# Designing a minibinder for an acylphosphatase

The target is an acylphosphatase from Candidatus Peregrinibacteria.

Target sequence: MPARSIHITGKVQNVCFRAAAQEKAKECGLCGWVRNTKQGGVEIYAEGDENALDALEQWCHSGPSAAKVERVTTKEAEQEGLSDFTIAY

Starting binder: QRLFMVAVLTKDGKVIPYLNVSQKEMEKILKENKGEKFALFYETEDGQGDYDAFGFSEKQQEIISNLFNSYVKSGEKITAEVLASILKEAAKNQ

Predicted structure:
């Protein structure tokens, strides 16, 4: 099963990015997690169908309406075998 | 250990606050209120705080974000009453 690590920079914290990402990921049928980074960004790990991963990654370029996404960087990741999509606090 | 303030906005328009809850307690509250709208707030190491909001439309989340950031910029403390007023204001919009 494919998996990706997605790193998002910009005005992406304090804009409900994590809640929106969780909702989008679940709509796409993806498992994984999302968290805020100490550098002011957002990090997503997602696993599932390749087309669903593409949809989530495409969404990350816009994010929720309050976000101002500057950069999305993606790399292939190792599968963790998760059963849900959670927020890591 | 990180402590959360959680506010649940019920379908009948009431806001139920939960103060100083652990992550496990917060997760239980969210599970027990599945299908409702809710928000959480917690203090960050830099002292500014952070939040998320669930079950709201994208328009409502934008309103929540703008109001929360305005309170933080003014230096006003995020209390249960402030969080409740933010959620109620967002709920007035589609």
């Amino acid at each position: 099963m494919p998996a990706r690590s997605i790193h998002i920079t910009g005005k992406v914290q304090n804009v409900c990015f994590r809640a929106a990402a969780q909702e989008k990921a679940k709509e796409c049928g993806l498992c994984g997690w999302v968290r805020n980074t100490k550098q002011g960004g957002v990090e997503i790990y997602a696993e599932g169908d390749e087309n669903a991963l593409d949809a989530l990654e495409q969404w990350c370029h816009s994010g929720p309406s309050a976000a101002k996404v500057e950069r999305v960087t993606t790399k292939e990741a190792e599968q963790e075998g998760l059963s849900d999509f959670t927020i890591a606090y | 250990q990180r402590l959360f303030m959680v506010a649940v906005l019920t379908k009948d328009g009431k806001v139920i606050p939960y103060l100083n809850v652990s992550q496990k307690e917060m997760e239980k509250i969210l599970k027990e209120n599945k299908g409702e709208k809710f928000a959480l707030f917690y203090e960050t190491e830099d002292g500014q705080g952070d939040y998320d909001a669930f079950g709201f439309s994208e328009k409502q989340q934008e309103i929540i974000s703008n109001l929360f950031n305005s309170y933080v910029k003014s230096g006003e403390k995020i209390t249960a009453e402030v969080l409740a007023s933010i959620l109620k204001e967002a709920a007035k919009n589609q």

All structures and binding effects described here are predicted by computation, not measured.

## The binder's first and fourth strands

Q: In the first trial, what happens to predicted binding with F4L?

A: It likely drops sharply. F4, on binder strand 1, packs against target Y89, and with leucine no reliable complex emerges. The tyrosine may need a broad aromatic partner here. The starting design remains the reference, the design each trial builds on and is compared with.

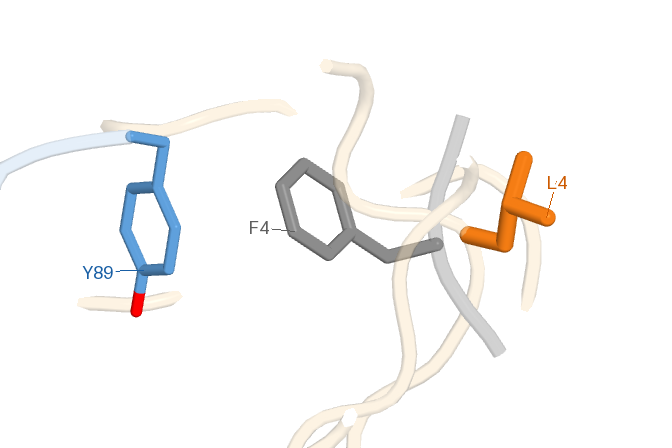
F4L beside target Y89, with the old side chain gray, the new one orange and target residues blue. These views use one predicted model apiece and draw its polar contacts as dashes; the text follows the consensus of the predictions, so the two can differ.

Q: Should Y51F/K88I go into an affinity-maturation round?

A: Yes; the pair is predicted to boost binding and becomes the reference. On binder strand 4, F51 still lies against target N14 and C16, and its backbone hydrogen-bonds to N14 and R18, so the tyrosine hydroxyl seems dispensable. Binder Q23, G49 and Q61 gain contacts with target Y89, N14 and C16, respectively. Position 88, in helix 3, makes no lasting target contact either way, but neither mutation can be credited alone.

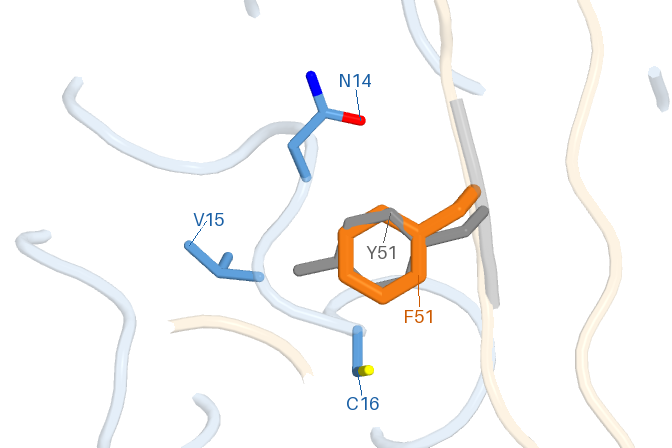
Y51F with target N14, V15 and C16.

Q: What does F54Y do to modelled binding?

A: It weakens it greatly. This strand 4 ring keeps its contacts with target A19 and I87 and adds a hydrogen bond to Y89. The contacts do not explain the loss, though partly burying a hydroxyl could cost more than the bond repays.

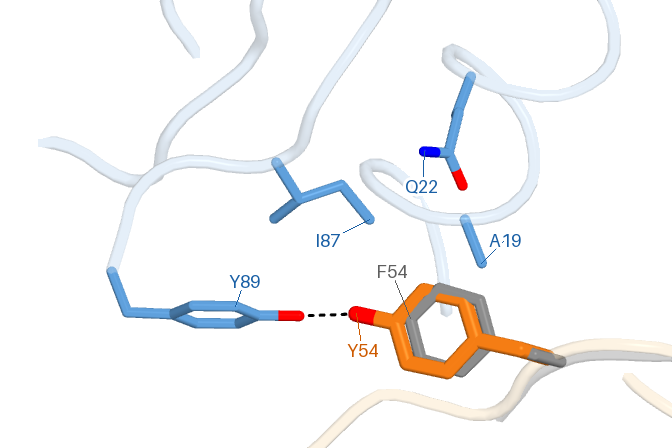
F54Y with target A19, Q22, I87 and Y89.

## Helix 2 and strand 4

Q: Is N69H predicted to harm or help the complex?

A: To harm it badly. N69, in binder helix 2, hydrogen-bonds to the backbone of target N14, while the histidine variant has no dependable bound structure. A bulkier ring probably cannot reproduce the amide's geometry.

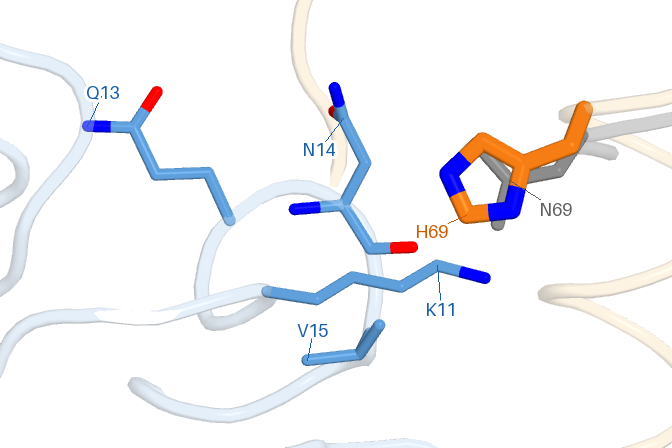
N69H with target K11, Q13, N14 and V15.

Q: Would you expect D52Y/A53S to loosen the binder's hold?

A: Yes, the predicted hold is far looser, with no convincing placement on the target. On strand 4, D52 forms a salt bridge with target R18, touches A19 and hydrogen-bonds to its backbone, while A53 only grazes C16 and A19. Losing the charge is a plausible cause, though this trial cannot separate the mutations.

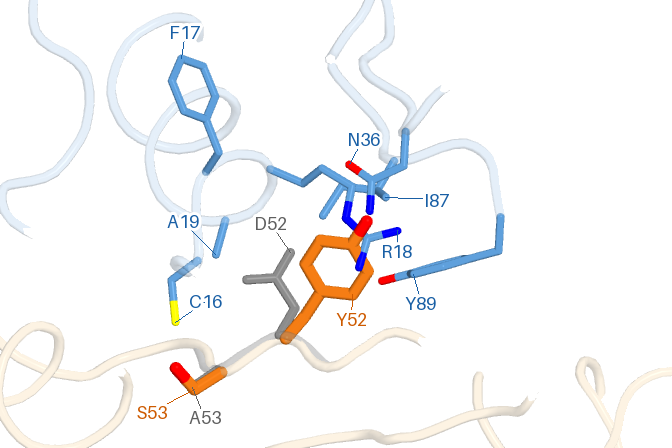
D52Y/A53S laid onto the reference's pose, with target C16, F17, R18, A19, N36, I87 and Y89.

Q: What happens to predicted binding in the binder's S65A variant?

A: It likely goes up, and this becomes the reference. Both serine and alanine sit against target V15 from helix 2, and the contact between binder Q23 and target Y89 fades. Alanine may win because it is small, favors helices and offers valine a nonpolar surface.

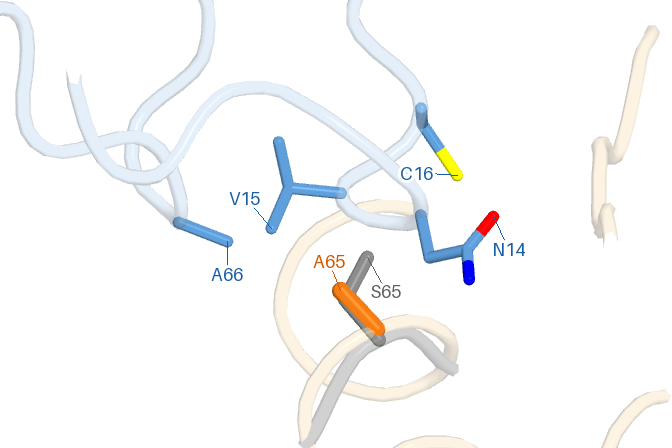
Binder S65A with target N14, V15, C16 and A66.

Q: Does D52Y on its own belong in the next round?

A: No; it is predicted to undermine binding severely. Aspartate lies against target R18 and pairs with its charge, whereas tyrosine again leaves no trustworthy complex. D52Y is thus damaging without A53S, probably because a large neutral ring cannot replace a compact acid.

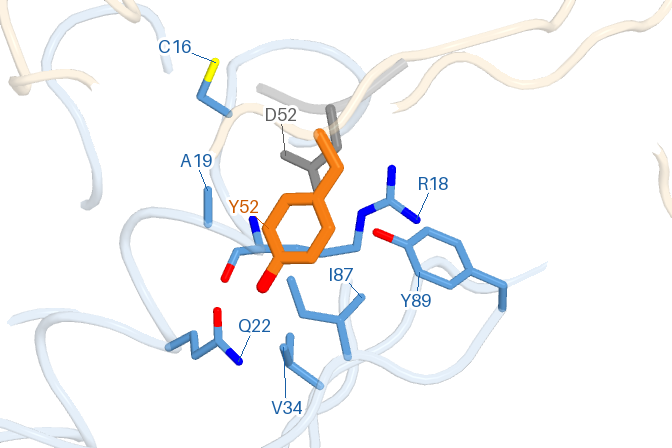
D52Y laid onto the reference's pose, with target C16, R18, A19, Q22, V34, I87 and Y89.

Q: What is F54N expected to do to binding?

A: Weaken it greatly. Asparagine gives up the packing on target A19 and I87 for a hydrogen bond to Q22, and binder Y42 gains one to target R18. Together with F54Y, this suggests that the patch prefers a purely hydrophobic ring to extra hydrogen bonds.

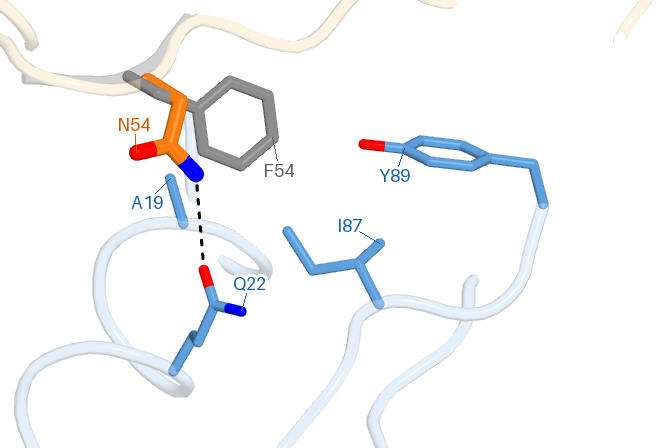
F54N with target A19, Q22, I87 and Y89.

## Strand 3

Q: Is L40A harmful or helpful to the modelled complex?

A: Very harmful. Binder L40 rests against target Y89, which alanine no longer reaches. Binder Y42 picks up contact with Y89, and F51 with target N14 and C16, but these apparently cannot make up for the missing bulk.

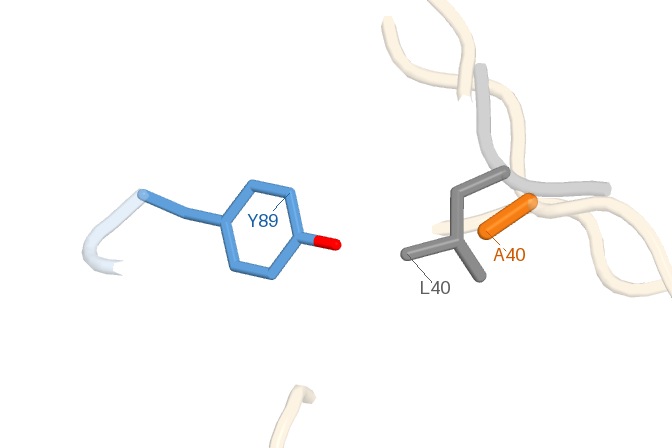
L40A beside target Y89.

Q: Would you expect Y42N to loosen the binder's grip?

A: Yes, it is predicted to loosen. Binder Y42 only brushes target Y89, and asparagine makes no persistent contact. So small a change in contacts hardly explains the result; the ring may also support the binder's own sheet.

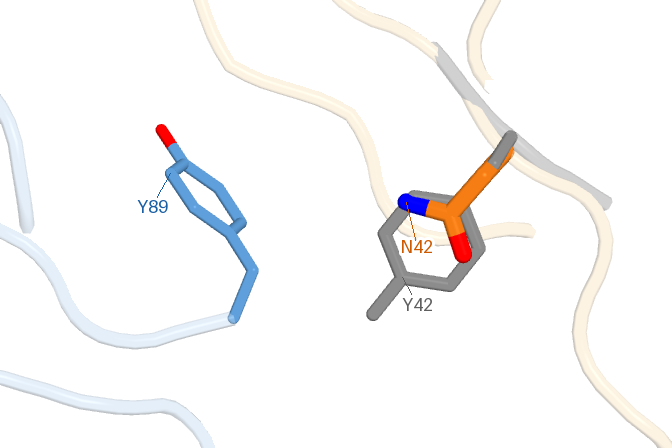
Y42N beside target Y89.

## Around target V15 and C16

Q: What happens to predicted binding with F51Y/Q61D?

A: It likely falls a long way. Y51 hydrogen-bonds to target N14 and R18, as F51 does, and packs against N14 and C16. In helix 2, D61 touches C16 just as Q61 does. Binder Y42 gains contacts with target R18 and Y89, but G49 loses its backbone bond to N14 and A65 leaves V15. The restored hydroxyl, the new charge or both could be responsible.

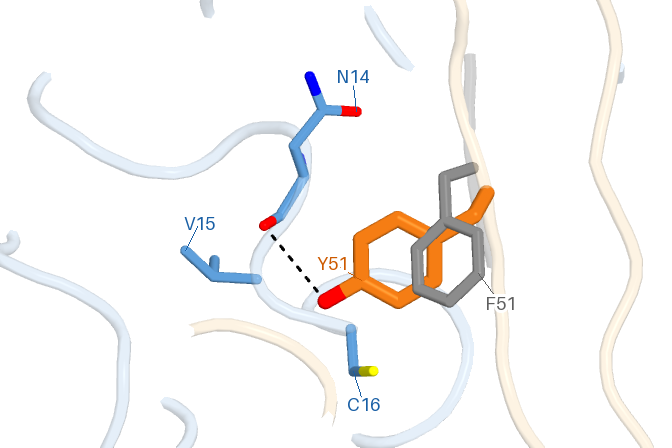
F51Y with target N14, V15 and C16.

Q: Should I16P/Q61L be carried forward?

A: No; the pair is predicted to reduce binding. L61 keeps the contact with target C16, and binder position 16 has no regular target contact before or after, so the contacts offer no explanation. Proline might disturb strand 2 by removing a backbone hydrogen-bond donor, but leucine cannot be ruled out.

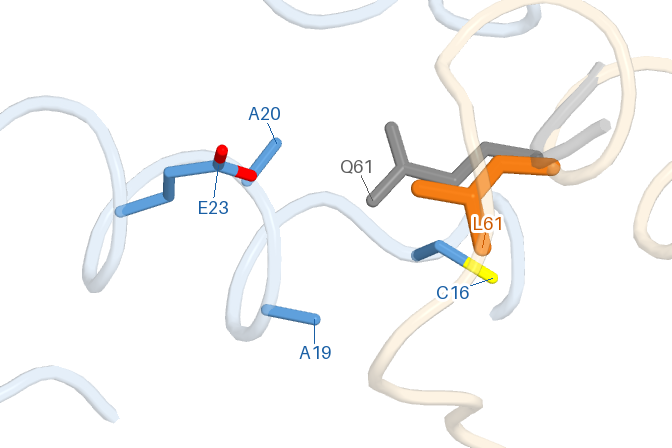
Q61L with target C16, A19, A20 and E23.

Q: What does F51W/E62R do to computed binding?

A: It weakens it greatly. W51 keeps hydrogen bonds to target N14 and R18 and spreads over N14, V15 and C16. In helix 2, R62 retains glutamate's hydrogen bond to target S65 and adds packing there and on A66. Binder Y42 gains contacts too, yet G49 loses its bond to N14, D52 its packing on R18, and A65 its contact with V15. One or both larger side chains may be displacing their neighbors.

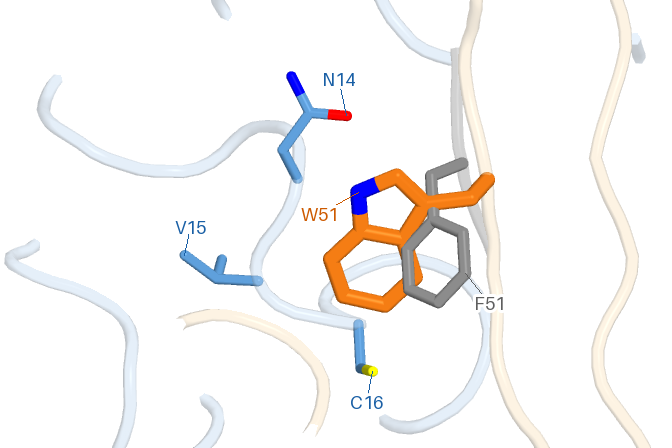
F51W with target N14, V15 and C16.

Q: Is A65M expected to be harmful or helpful?

A: Very harmful. Binder A65 fits against target V15, but methionine yields no credible bound arrangement. Since serine is accommodated and alanine does better, the space probably admits only small side chains.

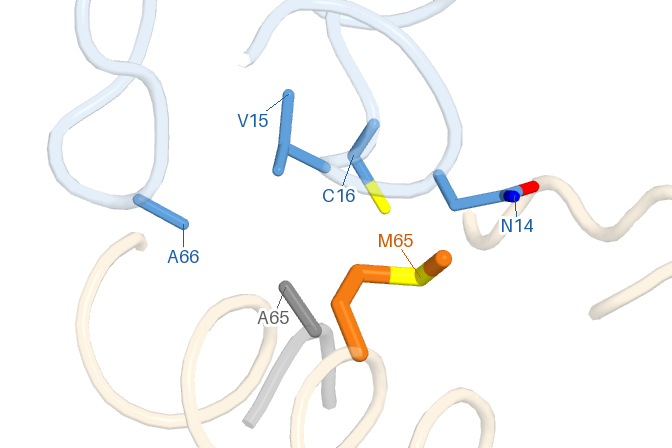
A65M with target N14, V15, C16 and A66.

## Near target Y89, N14 and R18

Q: Would you expect L40F to loosen the binder's hold?

A: No, it tightens the predicted hold and becomes the reference. F40 stays against target Y89, and binder Q23 regains its contact there. Binder D52 adds packing on target C16 and a hydrogen bond to the R18 backbone. The progression from alanine through leucine to phenylalanine suggests that Y89 rewards a larger hydrophobic surface here.

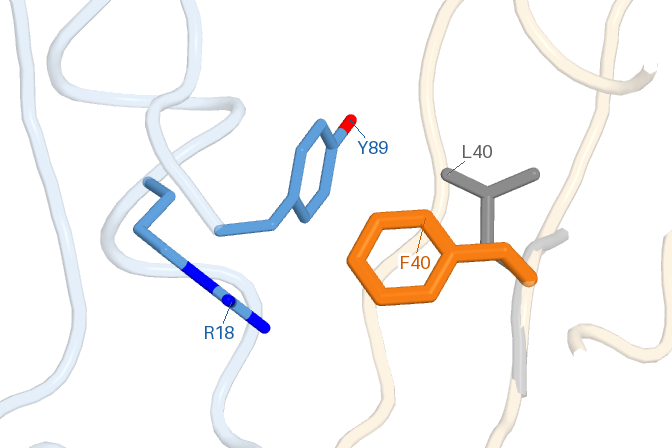
L40F with target R18 and Y89.

Q: What happens to predicted binding in the Q48R variant?

A: It likely stays put, and the reference is unchanged. Either side chain merely skims target N14 from a binder loop, so the added charge presumably finds no partner.

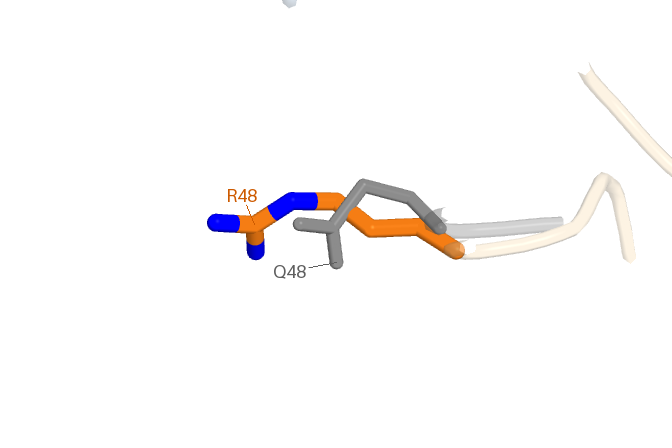
Q48R, with no target residue close enough to be drawn.

Q: Should D50H go into an affinity-maturation round?

A: No; it is predicted to lower binding. On strand 4, histidine keeps aspartate's hydrogen bond to target N36 but loses the salt bridge with R18, and binder D52 loses its bond to the R18 backbone. Binder Y42 gains contacts with R18 and Y89, which apparently do not replace the charge pairing.

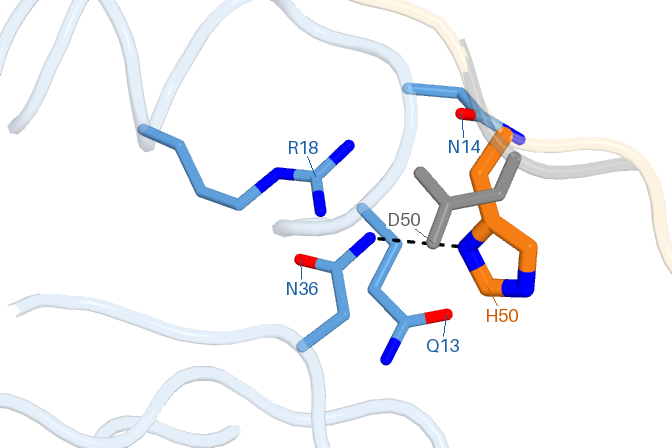
D50H with target Q13, N14, R18 and N36.

## What the target wants

The best design carries L40F/Y51F/S65A/K88I. It is predicted to bind far better than the starting binder, with a confidently modelled interface.

Final binder: QRLFMVAVLTKDGKVIPYLNVSQKEMEKILKENKGEKFAFFYETEDGQGDFDAFGFSEKQQEIIANLFNSYVKSGEKITAEVLASILIEAAKNQ

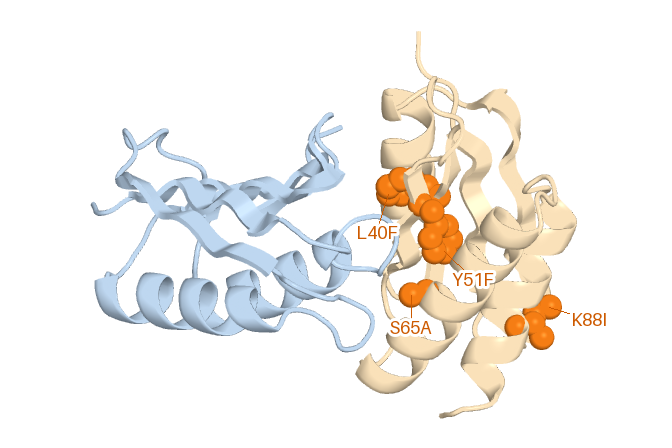
The final complex, with the target pale blue, the binder pale orange and the side chains that differ from the start as orange spheres.

The predictions favor aromatic rings at binder positions 4 and 40, which surround target Y89 along with Q23 and M26, and a tyrosine retained at 42. They favor phenylalanine at 54 against target A19 and I87, and aspartates at 50 and 52 to pair with target R18.

Along the target's N14 to C16 loop, they favor a small nonpolar residue at binder position 65, asparagine at 69, and preserved backbone hydrogen bonds from G49 and F51. The case for phenylalanine at 51 and glutamine at 61 is less certain, because both positions change only in paired mutations.

The changes to avoid, by these predictions, are smaller side chains around target Y89, polar groups at binder position 54, bulk at 65 or 69, and the loss of either acid facing target R18. Extra contacts alone do not ensure better predicted binding.